# Side-chain changes in a minibinder designed against thioredoxin

Target, thioredoxin from the Terrabacteria group: MVPVTDAELAAALDTGHLVLLDLWAPWCAPCRQVAPVLVSLANRYAGRVKVVKVDVDQNPRTATQFDARSIPTLVLLHRGTTVRTIVGAQPEPVLAGAIDAALASAH

Starting minibinder, 77 residues: ERKVVVRDGDREIVIRRAEGLADRVMRRLEERGSRSRRYAAYPEIDGFAPAAKLADSREELRAYLEEVEREYPELVR

Predicted complex (target, then binder):
Amino acid sequence: MVPVTDAELAAALDTGHLVLLDLWAPWCAPCRQVAPVLVSLANRYAGRVKVVKVDVDQNPRTATQFDARSIPTLVLLHRGTTVRTIVGAQPEPVLAGAIDAALASAH
Amino acid sequence: ERKVVVRDGDREIVIRRAEGLADRVMRRLEERGSRSRRYAAYPEIDGFAPAAKLADSREELRAYLEEVEREYPELVR
């Protein structure tokens, strides 16, 4: 998983790959609970999905842009456009299903 | 184990099974002289926490804690 800042966000989203954006904070227990699942998904979808994370305490512009009023907030993006937003920690099959649906919709 | 974690800057307030959760948190913030502009809070029930709420004021924090009292009656006596 790649940490990304407010300044780096546009470049991180400028890709042909599906992006899974994790809006999180280090103190957030549910964010830490989902982190192993995101690592597993990053490995499972290597080459097709880019998994990035943004610390909402350090990056308020990104937090506002995606309306992160609760964390973790997980955003699937294709070519910079939000395909799906998932709020809260979720089991791997749920997140994989969302990724698979998004991949099927892309070209 | 049942608790609510409240973030006040770099500090945490942990309340376990408390009637008047919001009032107890507000009192602790007052006692420590908090001047924070942002807070965060989440319930943790038997090691599970689904999400953490970000609050931009004490008013938002209080409202969320009152919601937690309603949604998680096992935290209230």

The site comprised target Trp27, the nearby helix bearing Ala29, Pro30 and Gln33, and the loops around Arg69, Ile71 and Ala89. Binder Pro50, Ala52 and Leu54 formed backbone hydrogen bonds with target Ala89, Ile71 and Arg69, respectively. Binder Arg7, Ala40, Ala52 and Leu54 lay against Trp27, while Asp56 and Glu60 formed salt bridges with Arg69.

All structures and binding outcomes here were computed, not measured. Each candidate was made from and compared with the incumbent, the best design up to that point.

## The central loop and first strand

With Arg7Lys + Gly47Lys + Ala49Ser + Pro50Glu, predicted binding weakened sharply. The original residues had met target Trp27, Gln33, Pro30 and Ala89, respectively. The candidate could not be placed reliably on the target, and no single change could be blamed.

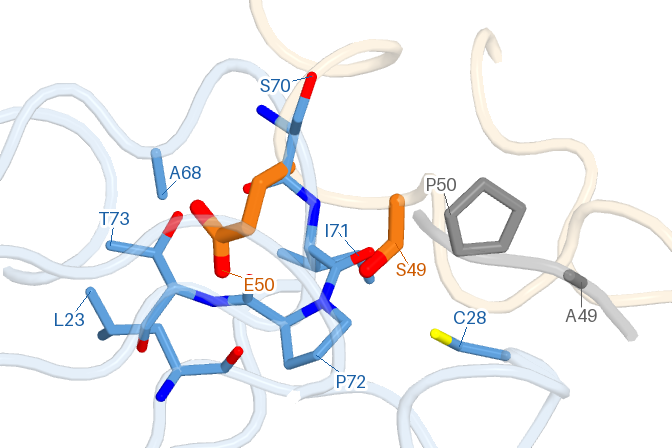
Pro50Glu and Ala49Ser overlaid on the earlier pose near target Cys28, Ile71 and Pro72, with old side chains gray, new ones orange and target residues blue. These views use one predicted model apiece and draw its polar contacts as dashes; a bond that most other predictions lack is treated as absent in the text.

When Lys3Arg was modeled, the complex was essentially unaffected, and the starting design was kept. Both side chains at this first-strand position were positively charged, and neither made lasting contact with the target.

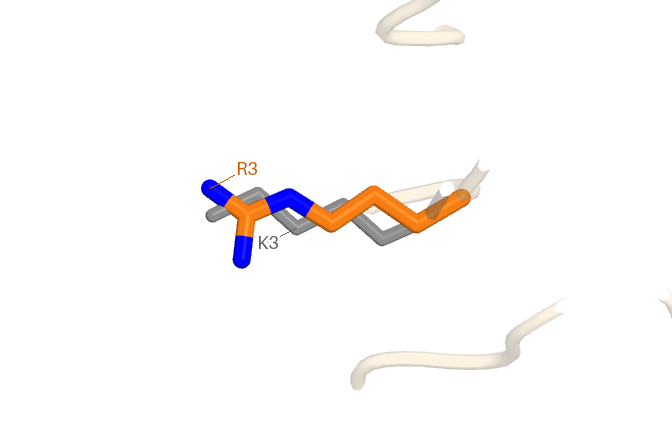
Lys3Arg, with no target residue near enough to draw.

Pro50Tyr seemed to enhance predicted affinity, and the candidate became the incumbent. Proline had offered a backbone hydrogen bond to target Ala89. Tyrosine kept it, rested against Gly88, and added hydrogen bonds to Gln90 and the Val87 backbone. Its long, hydroxyl-tipped ring probably helped by reaching more of this target loop.

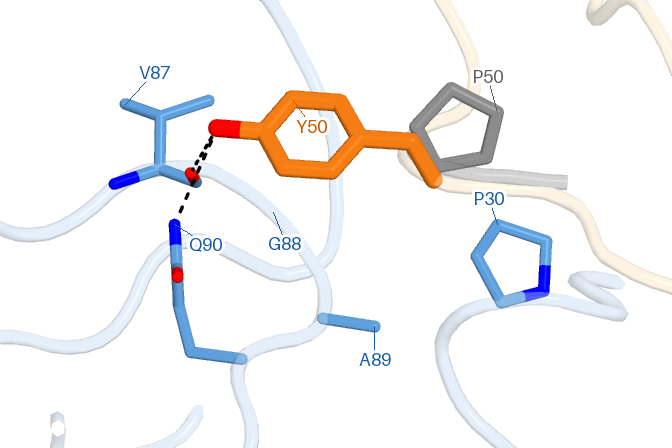
Pro50Tyr beside target Val87, Gly88, Ala89 and Gln90.

In this model, Arg7Phe + Ala49Val + Ala51Phe + Ala52Glu appeared to leave the binder far worse at binding. Binder Arg7 and Ala52 had touched target Trp27, Ala49 had met Pro30 and Gln33, and Ala51 had grazed the surface around Pro72. No dependable complex emerged, possibly because enlarging three alanines crowded the loop's close approach.

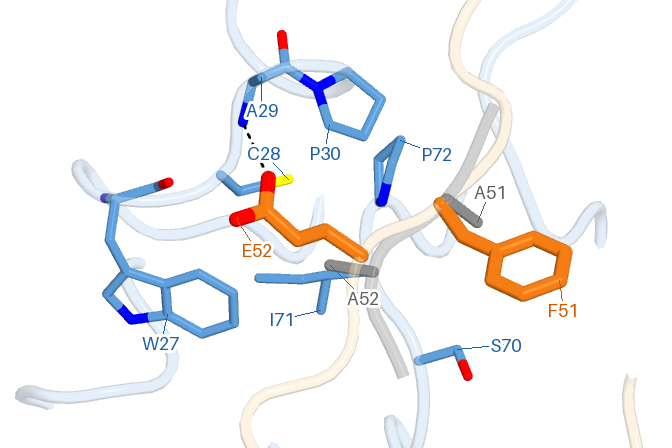
Ala52Glu and Ala51Phe near target Trp27, Pro30, Ile71 and Pro72.

As a result of Tyr50Leu, predicted affinity was lost. Leucine preserved the backbone bond to target Ala89 but gave up the contacts with Val87, Gly88 and Gln90. This suggested that hydrophobic bulk alone could not stand in for tyrosine's ring and hydroxyl.

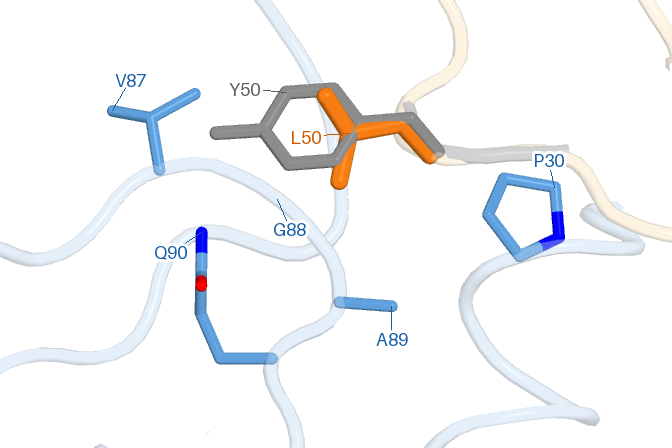
Tyr50Leu beside target Val87, Gly88, Ala89 and Gln90.

For Tyr50Phe + Ala52Phe, computed binding was much lower. The changes removed the hydroxyl from binder position 50 and put a large ring where Ala52 had sat against target Trp27 and bonded to the Ile71 backbone. Crowding there was plausible, but the candidate's placement was too uncertain to show it.

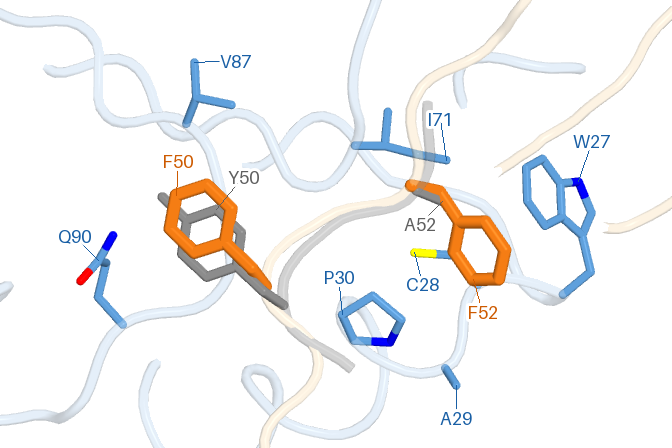
Tyr50Phe and Ala52Phe with target Trp27, Ile71, Val87 and Gln90.

## The surface around target Trp27 and Arg69

With Leu54Phe + Glu60Gln, predicted binding fell steeply. Leu54, on the binder's fourth strand, had lain against target Trp27, Arg69 and Ile71, and Glu60, on its second helix, had paired with Arg69. No trustworthy pose was obtained, and this candidate alone could not separate the added bulk from the missing charge.

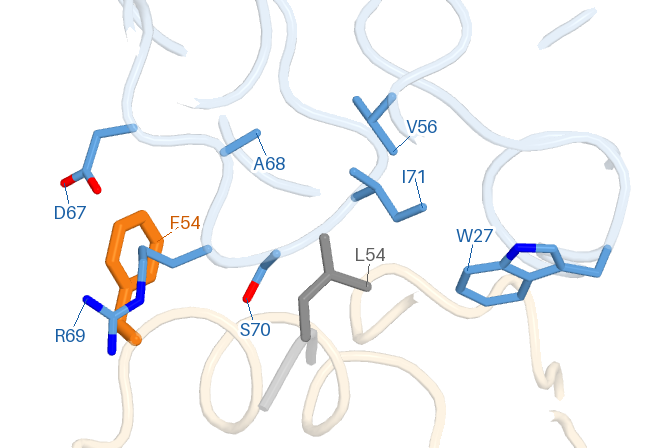
Leu54Phe overlaid on the earlier pose among target Trp27, Val56, Arg69 and Ile71.

When Tyr42Leu + Tyr50Val + Ala51Ser + Ala52Lys was modeled, the complex was greatly destabilized. The changes replaced the binder rings that had met target Ala29 and Gly88, and put a long, charged side chain where Ala52 had adjoined Trp27. Any of these might have contributed, as the new contacts could not be established.

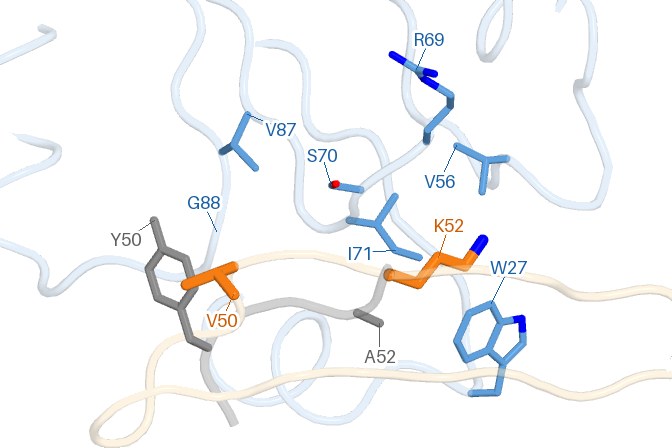
Ala52Lys and Tyr50Val near target Trp27, Ile71, Val87 and Gly88.

Glu60Leu seemed to diminish predicted affinity severely. Leucine could not reproduce glutamate's salt bridge to target Arg69, and the binder found no well-defined position. This incumbent apparently either depended on that charge pair or tolerated leucine poorly on the helix.

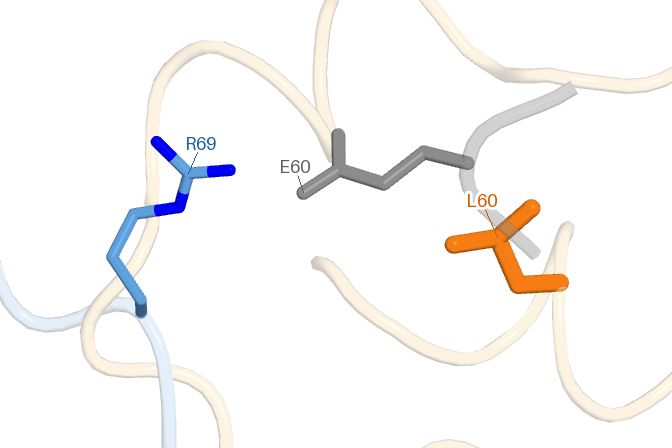
Glu60Leu overlaid on the earlier pose beside target Arg69.

In this model, Ala40Gly + Tyr42Phe + Phe48Leu + Leu54His appeared to make a much poorer binder. Binder Ala40 and Leu54 had both touched target Trp27, Tyr42 had met Ala29, and Phe48 had brushed Gln33. Thinner nonpolar cover over Trp27 was one possible cause, although there was no reliable structure to support it.

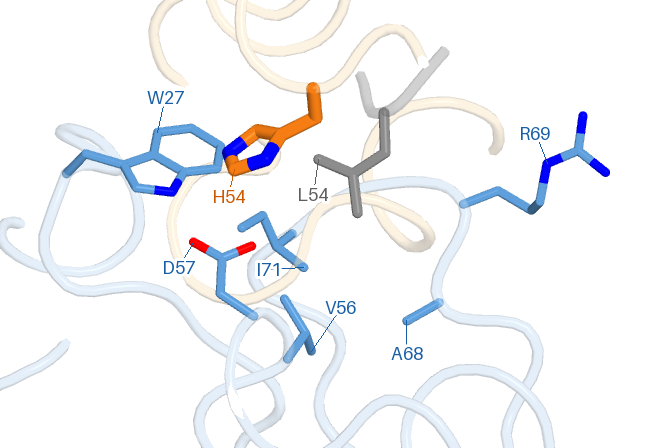
Leu54His overlaid on the earlier pose near target Trp27, Arg69 and Ile71.

As a result of Phe48Arg + Leu54Phe, predicted affinity was gained, and both changes joined Tyr50 in the incumbent. Phe54 kept leucine's contacts with target Trp27, Arg69 and Ile71, reached Val56, and made a further backbone hydrogen bond to Arg69. Binder Arg48 only skimmed target Gln33 and Ala89. Elsewhere, binder Ala49 gained contact with Ala29, while Tyr50 lost its contacts with Val87, Gly88 and Ala89.

Fuller coverage of the nonpolar patch by the ring was a reasonable explanation, although neither change was tested alone. The result also cast suspicion on Glu60Gln in the earlier pairing with Leu54Phe.

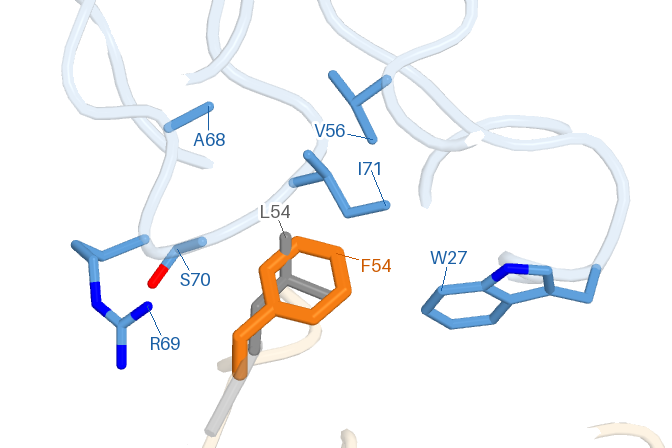
Leu54Phe among target Trp27, Val56, Arg69 and Ile71.

## The fourth strand and the periphery

For Arg37Pro, computed binding was steady, and the change was not retained. Neither residue engaged the target consistently, and this binder loop evidently accepted both the loss of charge and a more constrained backbone.

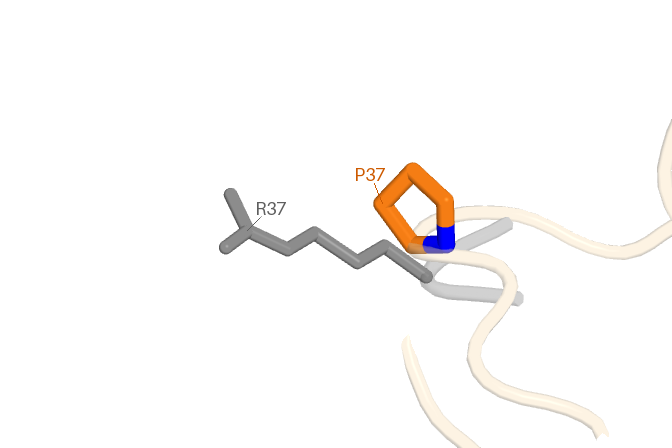
Arg37Pro, with no target residue within drawing range.

With Arg17Lys + Phe54Tyr, predicted binding held about level, leaving the incumbent in place. Binder position 17 had no persistent target contact. Tyr54 preserved the ring's packing and added a hydrogen bond to target Asp57, but lost the extra backbone bond to Arg69. Binder Tyr42 gained contact with Trp27, and Tyr50 with Val87 and Gly88, whereas Ala49 left Ala29. These gains and losses may have offset one another.

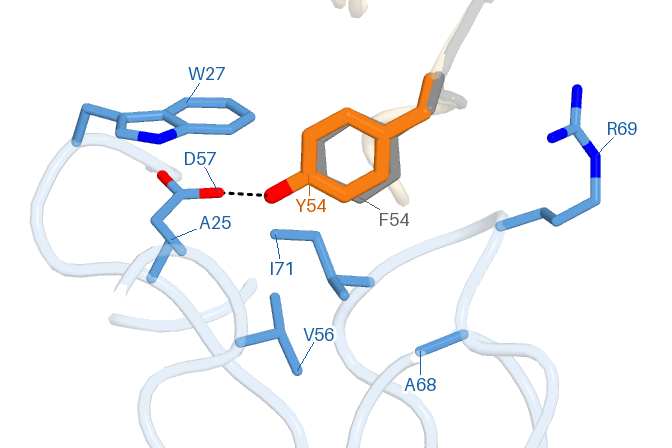
Phe54Tyr near target Trp27, Val56, Asp57 and Arg69.

When Glu44Asp + Ala49Pro + Phe54Leu + Asp56Arg was modeled, the complex was strongly destabilized. Binder Arg56 put a positive charge beside target Arg69 in place of a salt bridge, and the bridge from Glu60 disappeared too. Leu54 no longer reached target Val56, and Asp44 lost glutamate's faint contact with the target helix. Binder Pro49 lay against that helix and Tyr50 regained its loop contacts, without making up the difference. Charge repulsion and reduced packing were the likeliest causes.

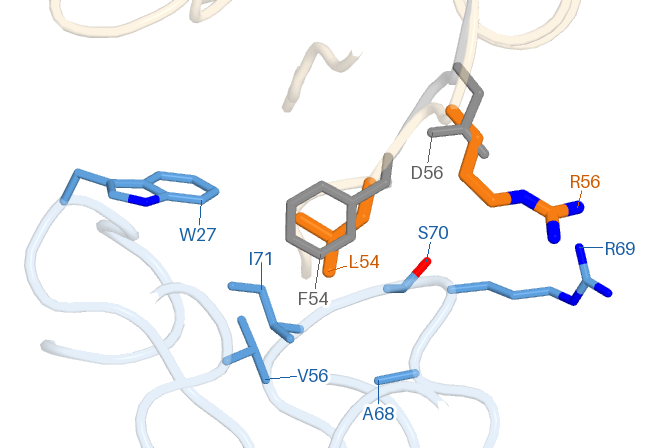
Phe54Leu and Asp56Arg with target Trp27, Val56, Arg69 and Ile71.

Arg7Lys + Glu44Tyr + Phe54Tyr + Glu60Val seemed to leave predicted affinity intact, and the incumbent stayed. Binder Lys7 still rested on target Trp27, Tyr44 only grazed Gln33, and Tyr54 again bonded to Asp57. Val60 gave up the salt bridge to Arg69 without the penalty seen for Glu60Leu. An aromatic residue at position 54 may have made that bridge less necessary, although the two candidates also differed elsewhere.

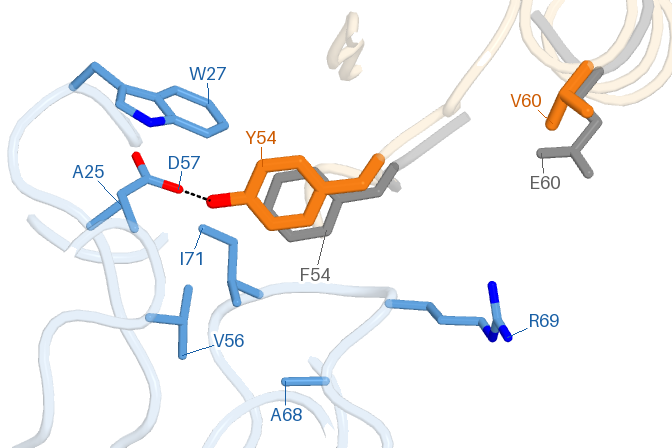
Phe54Tyr and Glu60Val with target Trp27, Asp57, Arg69 and Ile71.

In this model, Arg58Leu appeared to leave the binder no better or worse at binding, and it was set aside. Although it shared a helix with Glu60, position 58 formed no stable contact with the target as either residue.

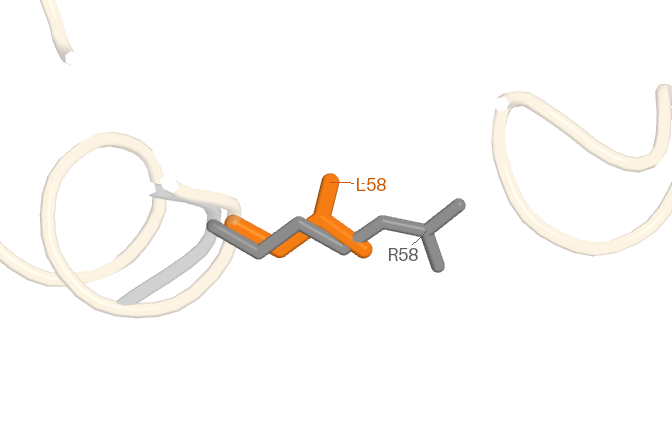
Arg58Leu, with no target residue close enough to show.

As a result of Phe54Gln, much predicted affinity was lost. Glutamine kept contact with target Trp27 and the backbone pairing with Arg69, and it bonded to Asp57, but it no longer packed against Val56, Arg69 or Ile71. Binder Tyr50 recovered its bond to Ala89, while Ala49 lost Ala29. A polar contact at position 54 apparently could not replace the broad surface of a ring.

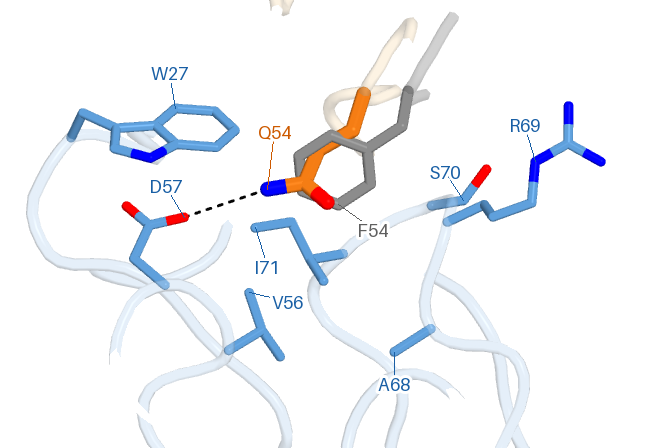
Phe54Gln among target Trp27, Val56, Asp57, Arg69 and Ile71.

For Arg17Lys + Glu19Pro + Phe54Tyr + Arg58Leu, computed binding was higher, and all four changes were adopted. Tyr54 now combined the ring's packing and the bond to target Asp57 with the extra backbone bond to Arg69. Binder Tyr42 gained contact with Trp27 and Tyr50 regained its bond to Ala89, while Ala49 parted from Ala29.

Binder positions 17, 19 and 58 made no sustained target contact, and every change except Glu19Pro had already appeared in a neutral candidate. Proline might have stiffened its loop, but the contacts did not fully explain the gain.

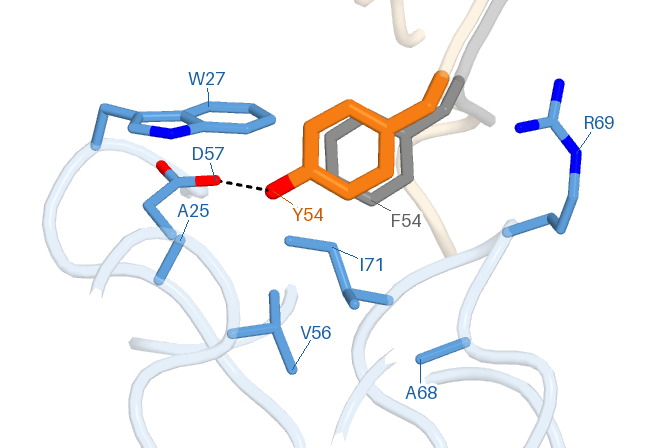
Phe54Tyr beside target Trp27, Val56, Asp57, Arg69 and Ile71.

## The interface as a whole

This last candidate was the best design, carrying Arg17Lys + Glu19Pro + Phe48Arg + Pro50Tyr + Leu54Tyr + Arg58Leu relative to the start. It was predicted to bind far better than the starting design, and its interface was modeled with confidence.

Final minibinder: ERKVVVRDGDREIVIRKAPGLADRVMRRLEERGSRSRRYAAYPEIDGRAYAAKYADSLEELRAYLEEVEREYPELVR

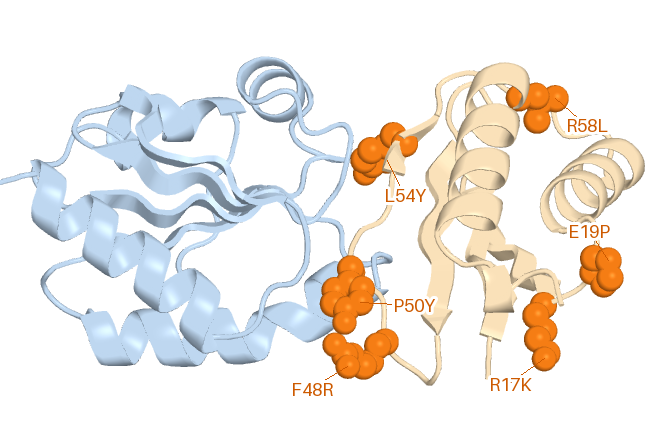
The final complex, with the target pale blue, the binder pale orange and the side chains that differ from the start as orange spheres.

The predictions favored a binder whose backbone paired with target Ala89, Ile71 and Arg69 through positions 50, 52 and 54. Position 54 did best with phenylalanine or tyrosine spanning target Trp27, Val56, Arg69 and Ile71, and poorly with glutamine. At position 50, tyrosine outperformed proline and leucine, although its side-chain contacts did not persist in the final model. Binder Arg7, Ala40, Tyr42 and Ala52 completed the cover over Trp27, and Gly47 and Ala49 bonded to Gln33.

The predictions also favored keeping alanine at binder positions 49, 51 and 52, though larger residues there were tried only alongside other changes. Acidic side chains at 56 and 60 suited target Arg69, with Glu60 dispensable in one setting. The features to avoid, on this computed evidence, were added bulk at those alanines, loss of the ring at 54, and a positive charge at 56 facing Arg69.